Working through a minibinder's interface on an LPS-assembly lipoprotein

The surface this binder covers is a mixed one: a greasy stretch where a strand runs into a loop and on into a helix, with charged and polar residues around it. It belongs to the LPS-assembly lipoprotein of an alphaproteobacterium, and the binder is a minibinder of 79 residues. Structures and changes in binding alike come from a computational model judging predicted interfaces; nothing here was measured at the bench.

Target sequence: MDRRTLIAATLSGCALILSGCGFQPLYGGGPSGVRLDGISLEQLGDERIDYLLRDELRDSFSRSGGRYRLVLEPAEVRRTGSGIGADGIATRYDLLLTVSFRIFETGNPDPVFDGSASGAGTYNIPLQPYAAITSQREGEELAARSAANRITLQVARFLRTAEGR
Starting binder, the first incumbent: PSQEELERIAEMVMRRNEELGIPPEKYDNLTIYVLKEDGYKYTLFVIPLSDGSTDYILAITDLETGEQKPYKFTLPAPQ

On the target, the greasy stretch includes Ile125, Leu127, Pro129, Ala132 and Ile133. Further along the helix come Gln136, Arg137 and Glu140, with Arg48 close by. Arg78, Arg79, Thr91 and Tyr93 lie on strands, and Ile89 on a loop. The binder meets all this mainly with a five-stranded sheet and the loops between strands. Each mutant below is compared with the incumbent of its moment.

What's the predicted effect of Phe45Leu + Gln68Asn on binding to the target? In the incumbent, Phe45 on strand 3 spreads over the target's Ile125, Leu127, Gln128, Pro129 and Ala132, while Gln68 on strand 5 rests against Leu127. Negative, and by a large margin; the incumbent stays. The model settles on no reliable pose, so there are no new contacts to read. One inference is that the smaller leucine covers that broad patch less fully, though the two edits can't be separated.

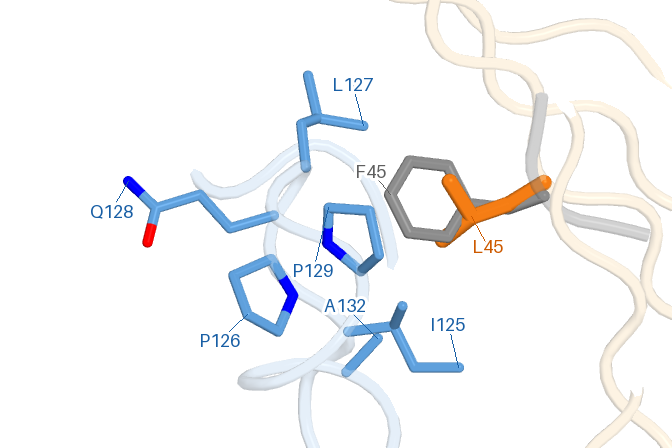
Phe45Leu near the target's Ile125, Pro126, Leu127, Gln128, Pro129 and Ala132, with the old side chain in gray, the new one in orange and the target's residues in blue. The close-ups each come from a single predicted structure, whose polar contacts are dashed; only those that persist from model to model count as bonds in the text.

Weaker or stronger, by prediction: the binder with Ile47Phe + Ala59Trp + Lys72Glu? Ile47 on strand 3 touches the target's Tyr93 and Ile125, Ala59 on strand 4 sits against Leu127, and Lys72 on strand 5 lies along Thr91. Much weaker, so nothing is carried forward. The predicted complex is too uncertain to show what the new residues do. Tryptophan is far bulkier than alanine and may crowd the contact with Leu127, but any of the three edits could be to blame.

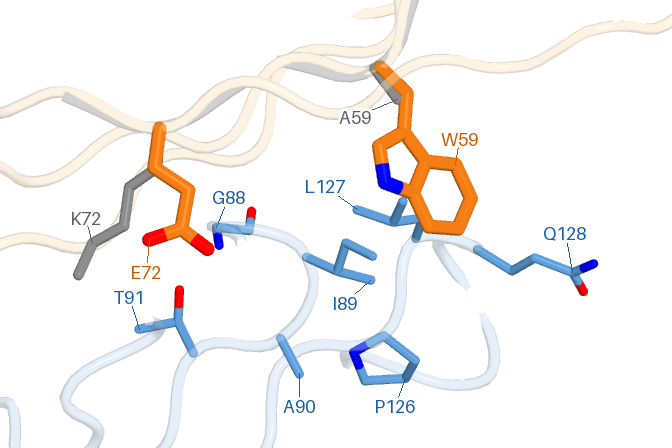
Lys72Glu and Ala59Trp, laid onto the earlier design's pose, near the target's Gly88, Ile89, Ala90, Thr91, Pro126, Leu127 and Gln128.

With respect to the target, would you kindly let me know whether the Ile32Leu + Ile57Leu variant is predicted to be an improvement on the running best? Ile32 on strand 2 packs against the target's Pro129 and Ile133, and Ile57 on strand 4 against Ile125. No, a long step backward, and the incumbent holds. Leucine is as greasy as isoleucine, so lost polarity can't be the reason; the different branching may fit less well. With no dependable pose, that remains a guess.

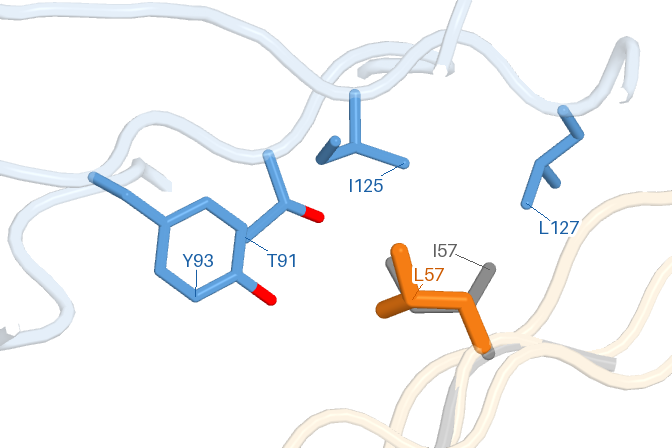
Ile57Leu near the target's Thr91, Tyr93, Ile125 and Leu127.

What's the expected effect of Asp55Tyr + Ala59Ile + Pro70Phe? Asp55 on strand 4 hydrogen-bonds to the target's Tyr93 and also packs on it. Ala59 meets Leu127, and Pro70 on strand 5 fits against Ile89 and Leu127. Negative, again strongly, and the incumbent is unchanged. No trustworthy interface emerges. All three edits bring in larger side chains, so crowding is a fair suspicion, without showing which one matters most.

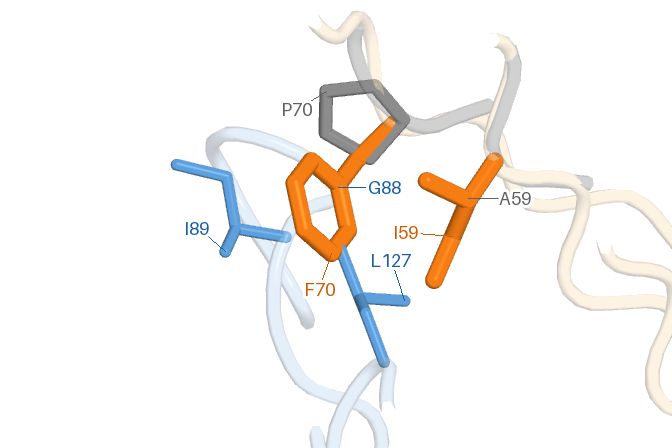
Pro70Phe and Ala59Ile, laid onto the earlier design's pose, near the target's Gly88, Ile89 and Leu127.

Weaker or stronger, as the model sees it: the binder with Ile32Trp + Pro70Leu? Ile32 still packs on the target's Pro129 and Ile133, and Pro70 on Ile89 and Leu127. Weaker by a wide margin; both edits are dropped. The new contacts can't be read with any confidence. Tryptophan is much larger than isoleucine and may not fit between the binder's sheet and the target's helix, but the change at Pro70 may contribute too.

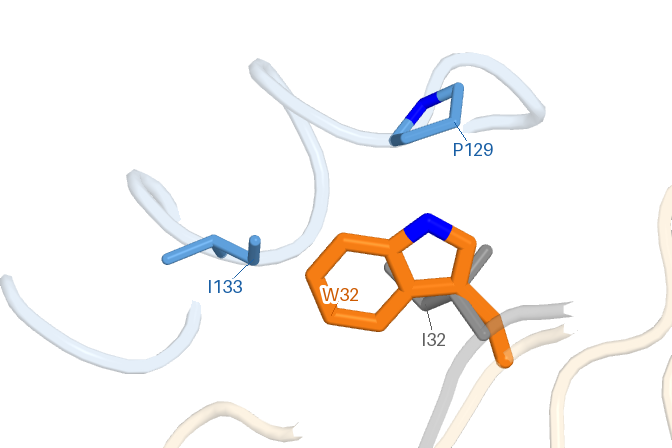
Ile32Trp, laid onto the earlier design's pose, near the target's Pro129 and Ile133.

Would you kindly say whether the Leu49Phe + Lys72Met variant is predicted to improve on the running best? Leu49 on strand 3 lies against the target's Tyr93, and Lys72 against Thr91. No, it is a large step backward, and the incumbent stays. Lys72Met removes a positive charge and Leu49Phe adds bulk; either could hurt. The old contacts don't choose between them, and the mutant has no clear pose to help.

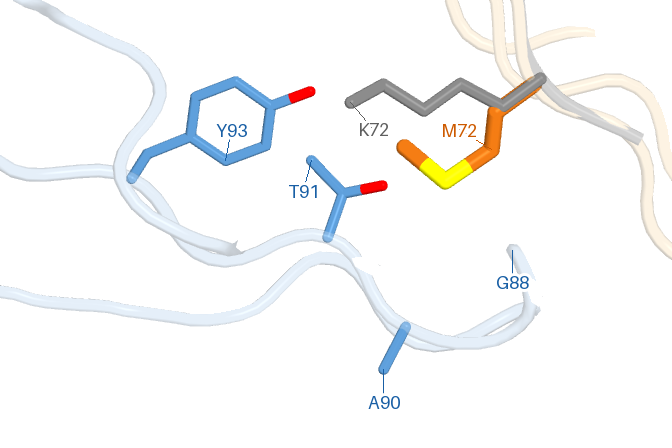
Lys72Met, laid onto the earlier design's pose, near the target's Gly88, Ala90, Thr91 and Tyr93.

What does the model expect of Glu25Phe + Leu30Phe + Ala59Glu? Glu25 on strand 1 packs on the target's Ile133, Leu30 on strand 2 on Ile125, Ala132 and Ile133, and Ala59 on Leu127. Negative, and heavily so; the incumbent is kept. The model can't place this mutant reliably. Ala59Glu would set a charge beside greasy Leu127, a plausible cost, though the two phenylalanines may matter as much.

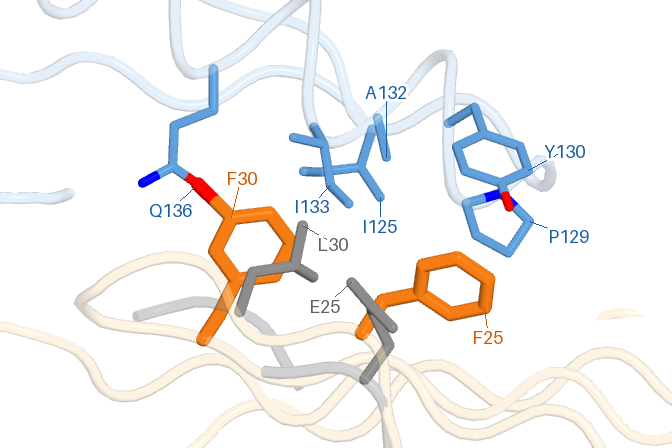
Leu30Phe and Glu25Phe near the target's Ile125, Pro129, Tyr130, Ala132, Ile133 and Gln136.

Weaker or stronger, on the computed evidence: the binder with Phe45Ile + Ile57Met? Phe45 covers the target's Ile125, Leu127, Gln128, Pro129 and Ala132, while Ile57 touches only Ile125. Stronger, a plain gain, so both edits are carried forward. Ile45 now reaches only Ile125, but Met57 packs on Thr91, Ile125 and Leu127. Elsewhere, the binder's Asp28 gains a salt bridge with Arg79 and Asn29 a hydrogen bond to Gln136, while Gln68 and Pro70 let go of Leu127. The longer, flexible methionine may be what helps, since position 45 loses contacts, but the pair was not split.

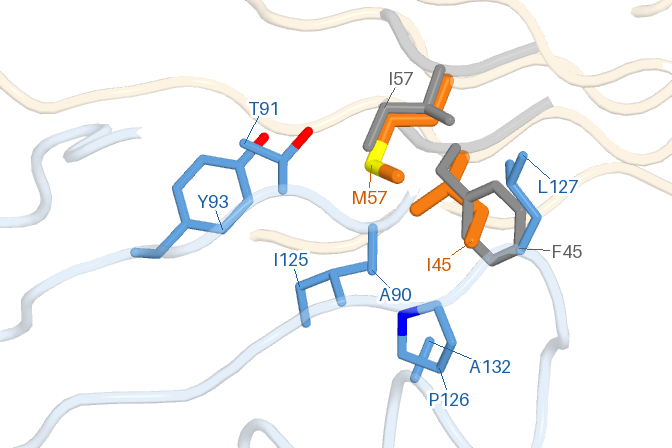
Phe45Ile and Ile57Met near the target's Ala90, Thr91, Tyr93, Ile125, Pro126, Leu127 and Ala132.

Would you kindly let me know whether Tyr27Phe + Ile45Phe + Pro48Glu is predicted to be an improvement on this new incumbent? Tyr27 on strand 1 hydrogen-bonds to the target's Arg48 and Glu140 and packs on both, as well as on Ile133, Gln136 and Arg137. Ile45 touches Ile125, and Pro48 on strand 3 has no steady contact. Yes, a plain improvement, and all three edits are kept. Phe27 gives up the hydrogen bonds but still packs on Arg48, Ile133, Gln136 and Arg137. Phe45 recovers its full patch, and Glu48 merely grazes Arg79. The regained aromatic surface at 45 is a likely contributor, though the model doesn't isolate it.

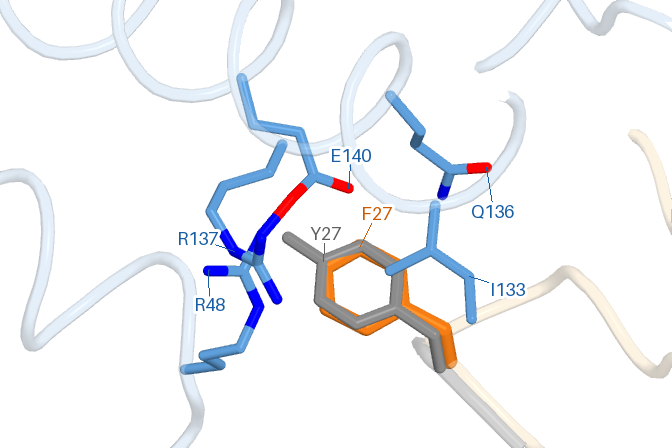
Tyr27Phe near the target's Arg48, Ile133, Gln136, Arg137 and Glu140.

What's the predicted effect of Asn29Gln + Leu30Asn + Lys72Arg? Asn29, in the loop after strand 1, hydrogen-bonds to the target's Arg79 and Gln136 and packs on Arg79. Leu30 packs on Ala132, and Lys72 both hydrogen-bonds to Thr91 and packs on it. Negative, by a large margin, so the incumbent remains. Its pose is too doubtful to interpret. Leu30Asn puts a polar group where a greasy one met Ala132, which is one reasonable explanation among three edits.

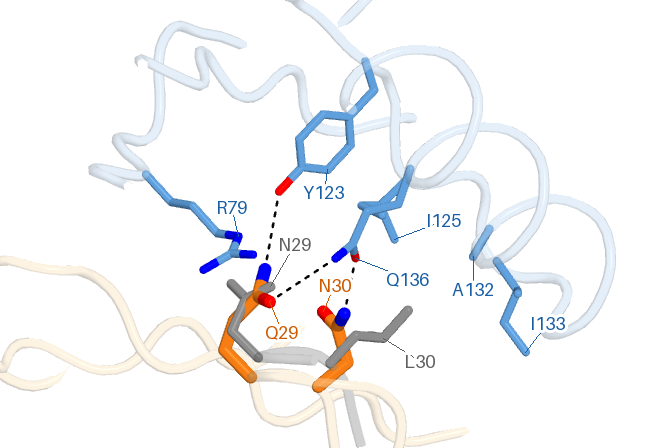
Asn29Gln and Leu30Asn near the target's Arg79, Tyr123, Ile125, Ala132, Ile133 and Gln136.

Weaker or stronger, according to the model: the binder with Ile32Ser + Met57Phe? Ile32 packs on the target's Pro129 and Ile133, and Met57 on Ile125 and Leu127. Much weaker; neither edit survives. No firm interface is predicted. Serine is small and polar, so it would probably leave Pro129 and Ile133 poorly covered, but the stiffer phenylalanine at 57 may share the blame.

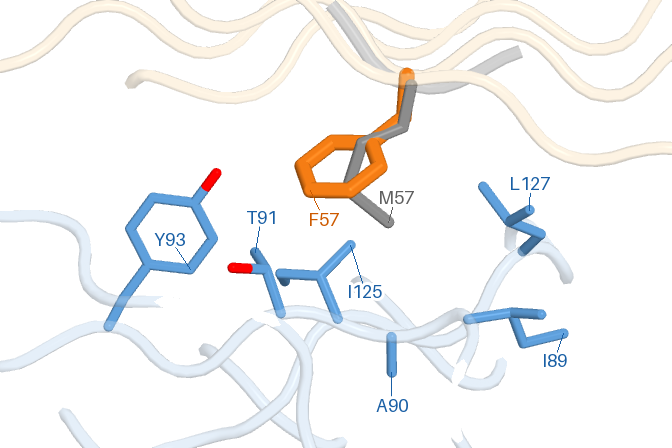
Met57Phe near the target's Ile89, Ala90, Thr91, Tyr93, Ile125 and Leu127.

Is the Phe27Ala + Asn29His + Met57Ser variant, kindly tell me, predicted to beat the running best? Phe27 packs on the target's Arg48, Ile133, Gln136 and Arg137. Asn29 bonds to Arg79 and Gln136, and Met57 covers Ile125 and Leu127. No, a large step backward, and the incumbent stands. This time the contacts can be read. Ala27 keeps only Ile133, plus a hydrogen bond from its backbone to Gln136. His29 holds Arg79 but not Gln136, and Ser57 just brushes Thr91 and Leu127. Two much smaller side chains likely leave too little packing.

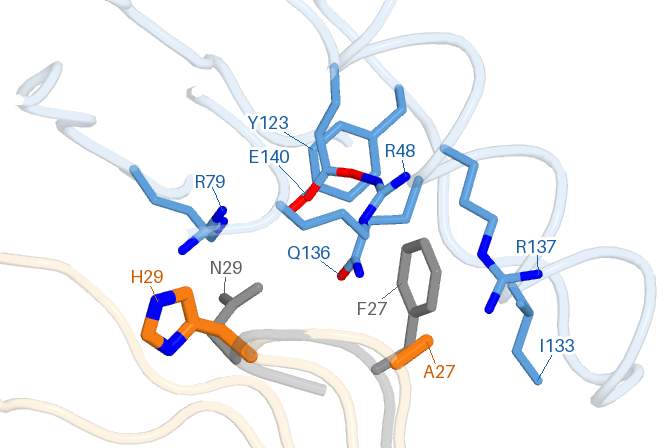
Phe27Ala and Asn29His near the target's Arg48, Arg79, Tyr123, Ile133, Gln136, Arg137 and Glu140.

What is the computed effect of Asn29Lys + Phe45Tyr + Leu49Ile? Asn29 bonds to the target's Arg79 and Gln136, Phe45 packs across Ile125, Leu127, Gln128, Pro129 and Ala132, and Leu49 packs on Thr80 and Tyr93. Negative, strongly, with nothing carried forward. Tyr45's side chain gains hydrogen bonds to the backbone of Pro126, Leu127 and Gln128, yet it no longer packs on Gln128 or Pro129. Ile49 shifts to Arg79, and Lys29 keeps packing on Arg79 without the hydrogen bonds. Placing lysine beside arginine, two positive charges, is a probable cost, though not an isolated one.

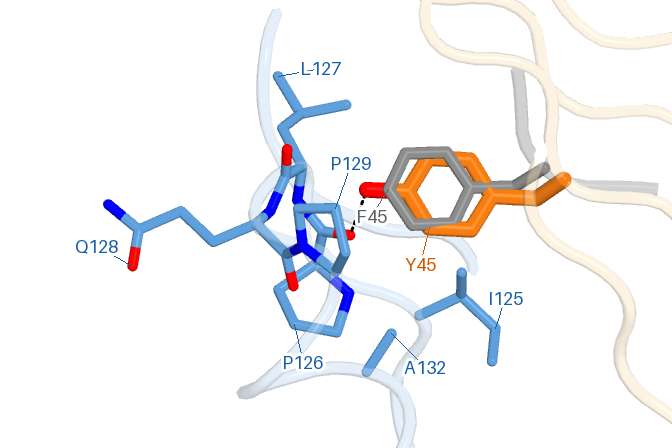
Phe45Tyr near the target's Ile125, Pro126, Leu127, Gln128, Pro129 and Ala132.

Weaker or stronger, by the model's estimate: the binder with Ser50Pro + Ala59Ile? Ser50, in the loop after strand 3, packs on the target's Arg78 and Arg79 and hydrogen-bonds to Arg79's backbone through both its own backbone and its side chain. Ala59 sits on Leu127. Far weaker, and the incumbent is untouched. The new interface can't be trusted in detail. Proline has no hydroxyl, so the side-chain hydrogen bond could not survive; Ala59Ile may add to the damage.

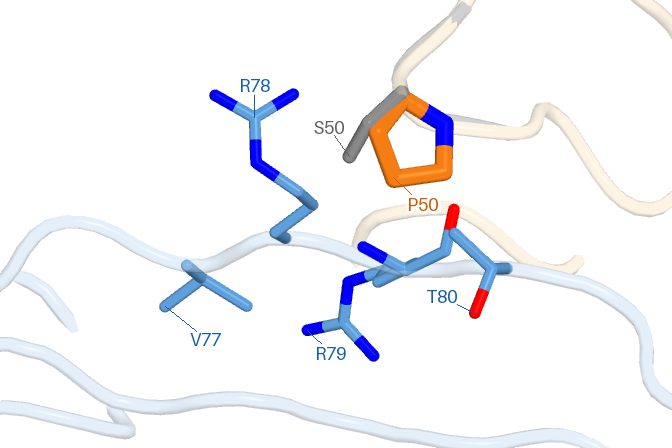
Ser50Pro, laid onto the earlier design's pose, near the target's Val77, Arg78, Arg79 and Thr80.

Would the Asp28Tyr + Gln68Met variant, if you would kindly say, be a predicted improvement on the running best? Asp28, in the loop after strand 1, forms a salt bridge with the target's Arg48, despite lying near the like-charged Glu140. Gln68 only skims Leu127. No, a big step backward, and the incumbent remains. The model offers no usable pose. Tyrosine carries no negative charge to pair with Arg48, which may well be the main loss.

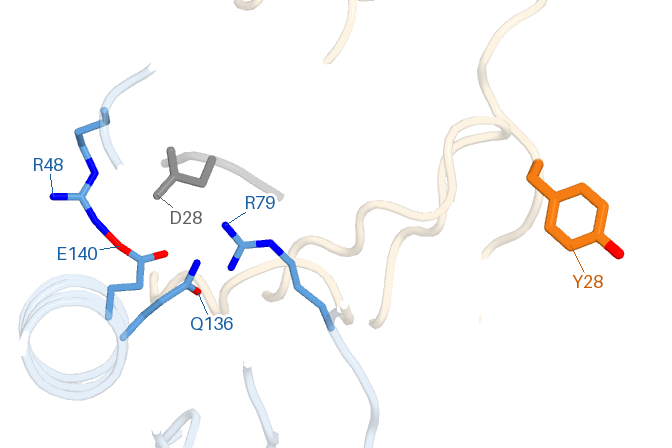
Asp28Tyr, laid onto the earlier design's pose, near the target's Arg48, Arg79, Gln136 and Glu140.

The overall best is therefore the starting binder with Tyr27Phe + Pro48Glu + Ile57Met, with position 45 back to its original phenylalanine. It is predicted to bind far better than the start, through an interface the model places with confidence.

Final binder: PSQEELERIAEMVMRRNEELGIPPEKFDNLTIYVLKEDGYKYTLFVIELSDGSTDYMLAITDLETGEQKPYKFTLPAPQ

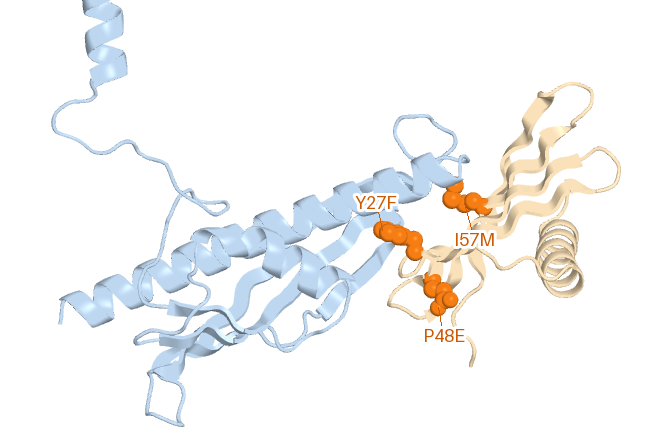
The whole final complex, with the target in pale blue, the binder in pale orange and the side chains that differ from the start as orange spheres.

What does this target want from a binder? Every mutant joined several edits, so these are leanings rather than proofs. For the greasy stretch, the predictions favor a broad aromatic at 45: phenylalanine covers it best, isoleucine was accepted only alongside Met57, and leucine and tyrosine appeared only in much weaker mutants. At 57 they favor a long, flexible methionine over leucine, phenylalanine or serine. At 27 they favor a flat ring against Arg48, Ile133, Gln136 and Arg137; the ring seems to matter more than tyrosine's hydroxyl.

Next to these, the predictions favor keeping Leu30 and Ile32 greasy and close to their present size against the helix, and Ile47 and Leu49 as they are near Tyr93. Small Ala59 and compact Pro70 suit Leu127, where every larger replacement came in a mutant that fell far behind.

Around the greasy stretch, the predictions favor polar residues matched to their partners: Asp28 for Arg48, Asn29 for Arg79 and Gln136, Ser50 for the backbone of Arg79, Asp55 for Tyr93 and Lys72 for Thr91. What they advise against is extra bulk at 59, polar residues at 30 or 32, a positive charge facing Arg79, and trading away a well-matched polar contact. Glu48 is harmless at worst in this company, but its own share of the gain is unknown.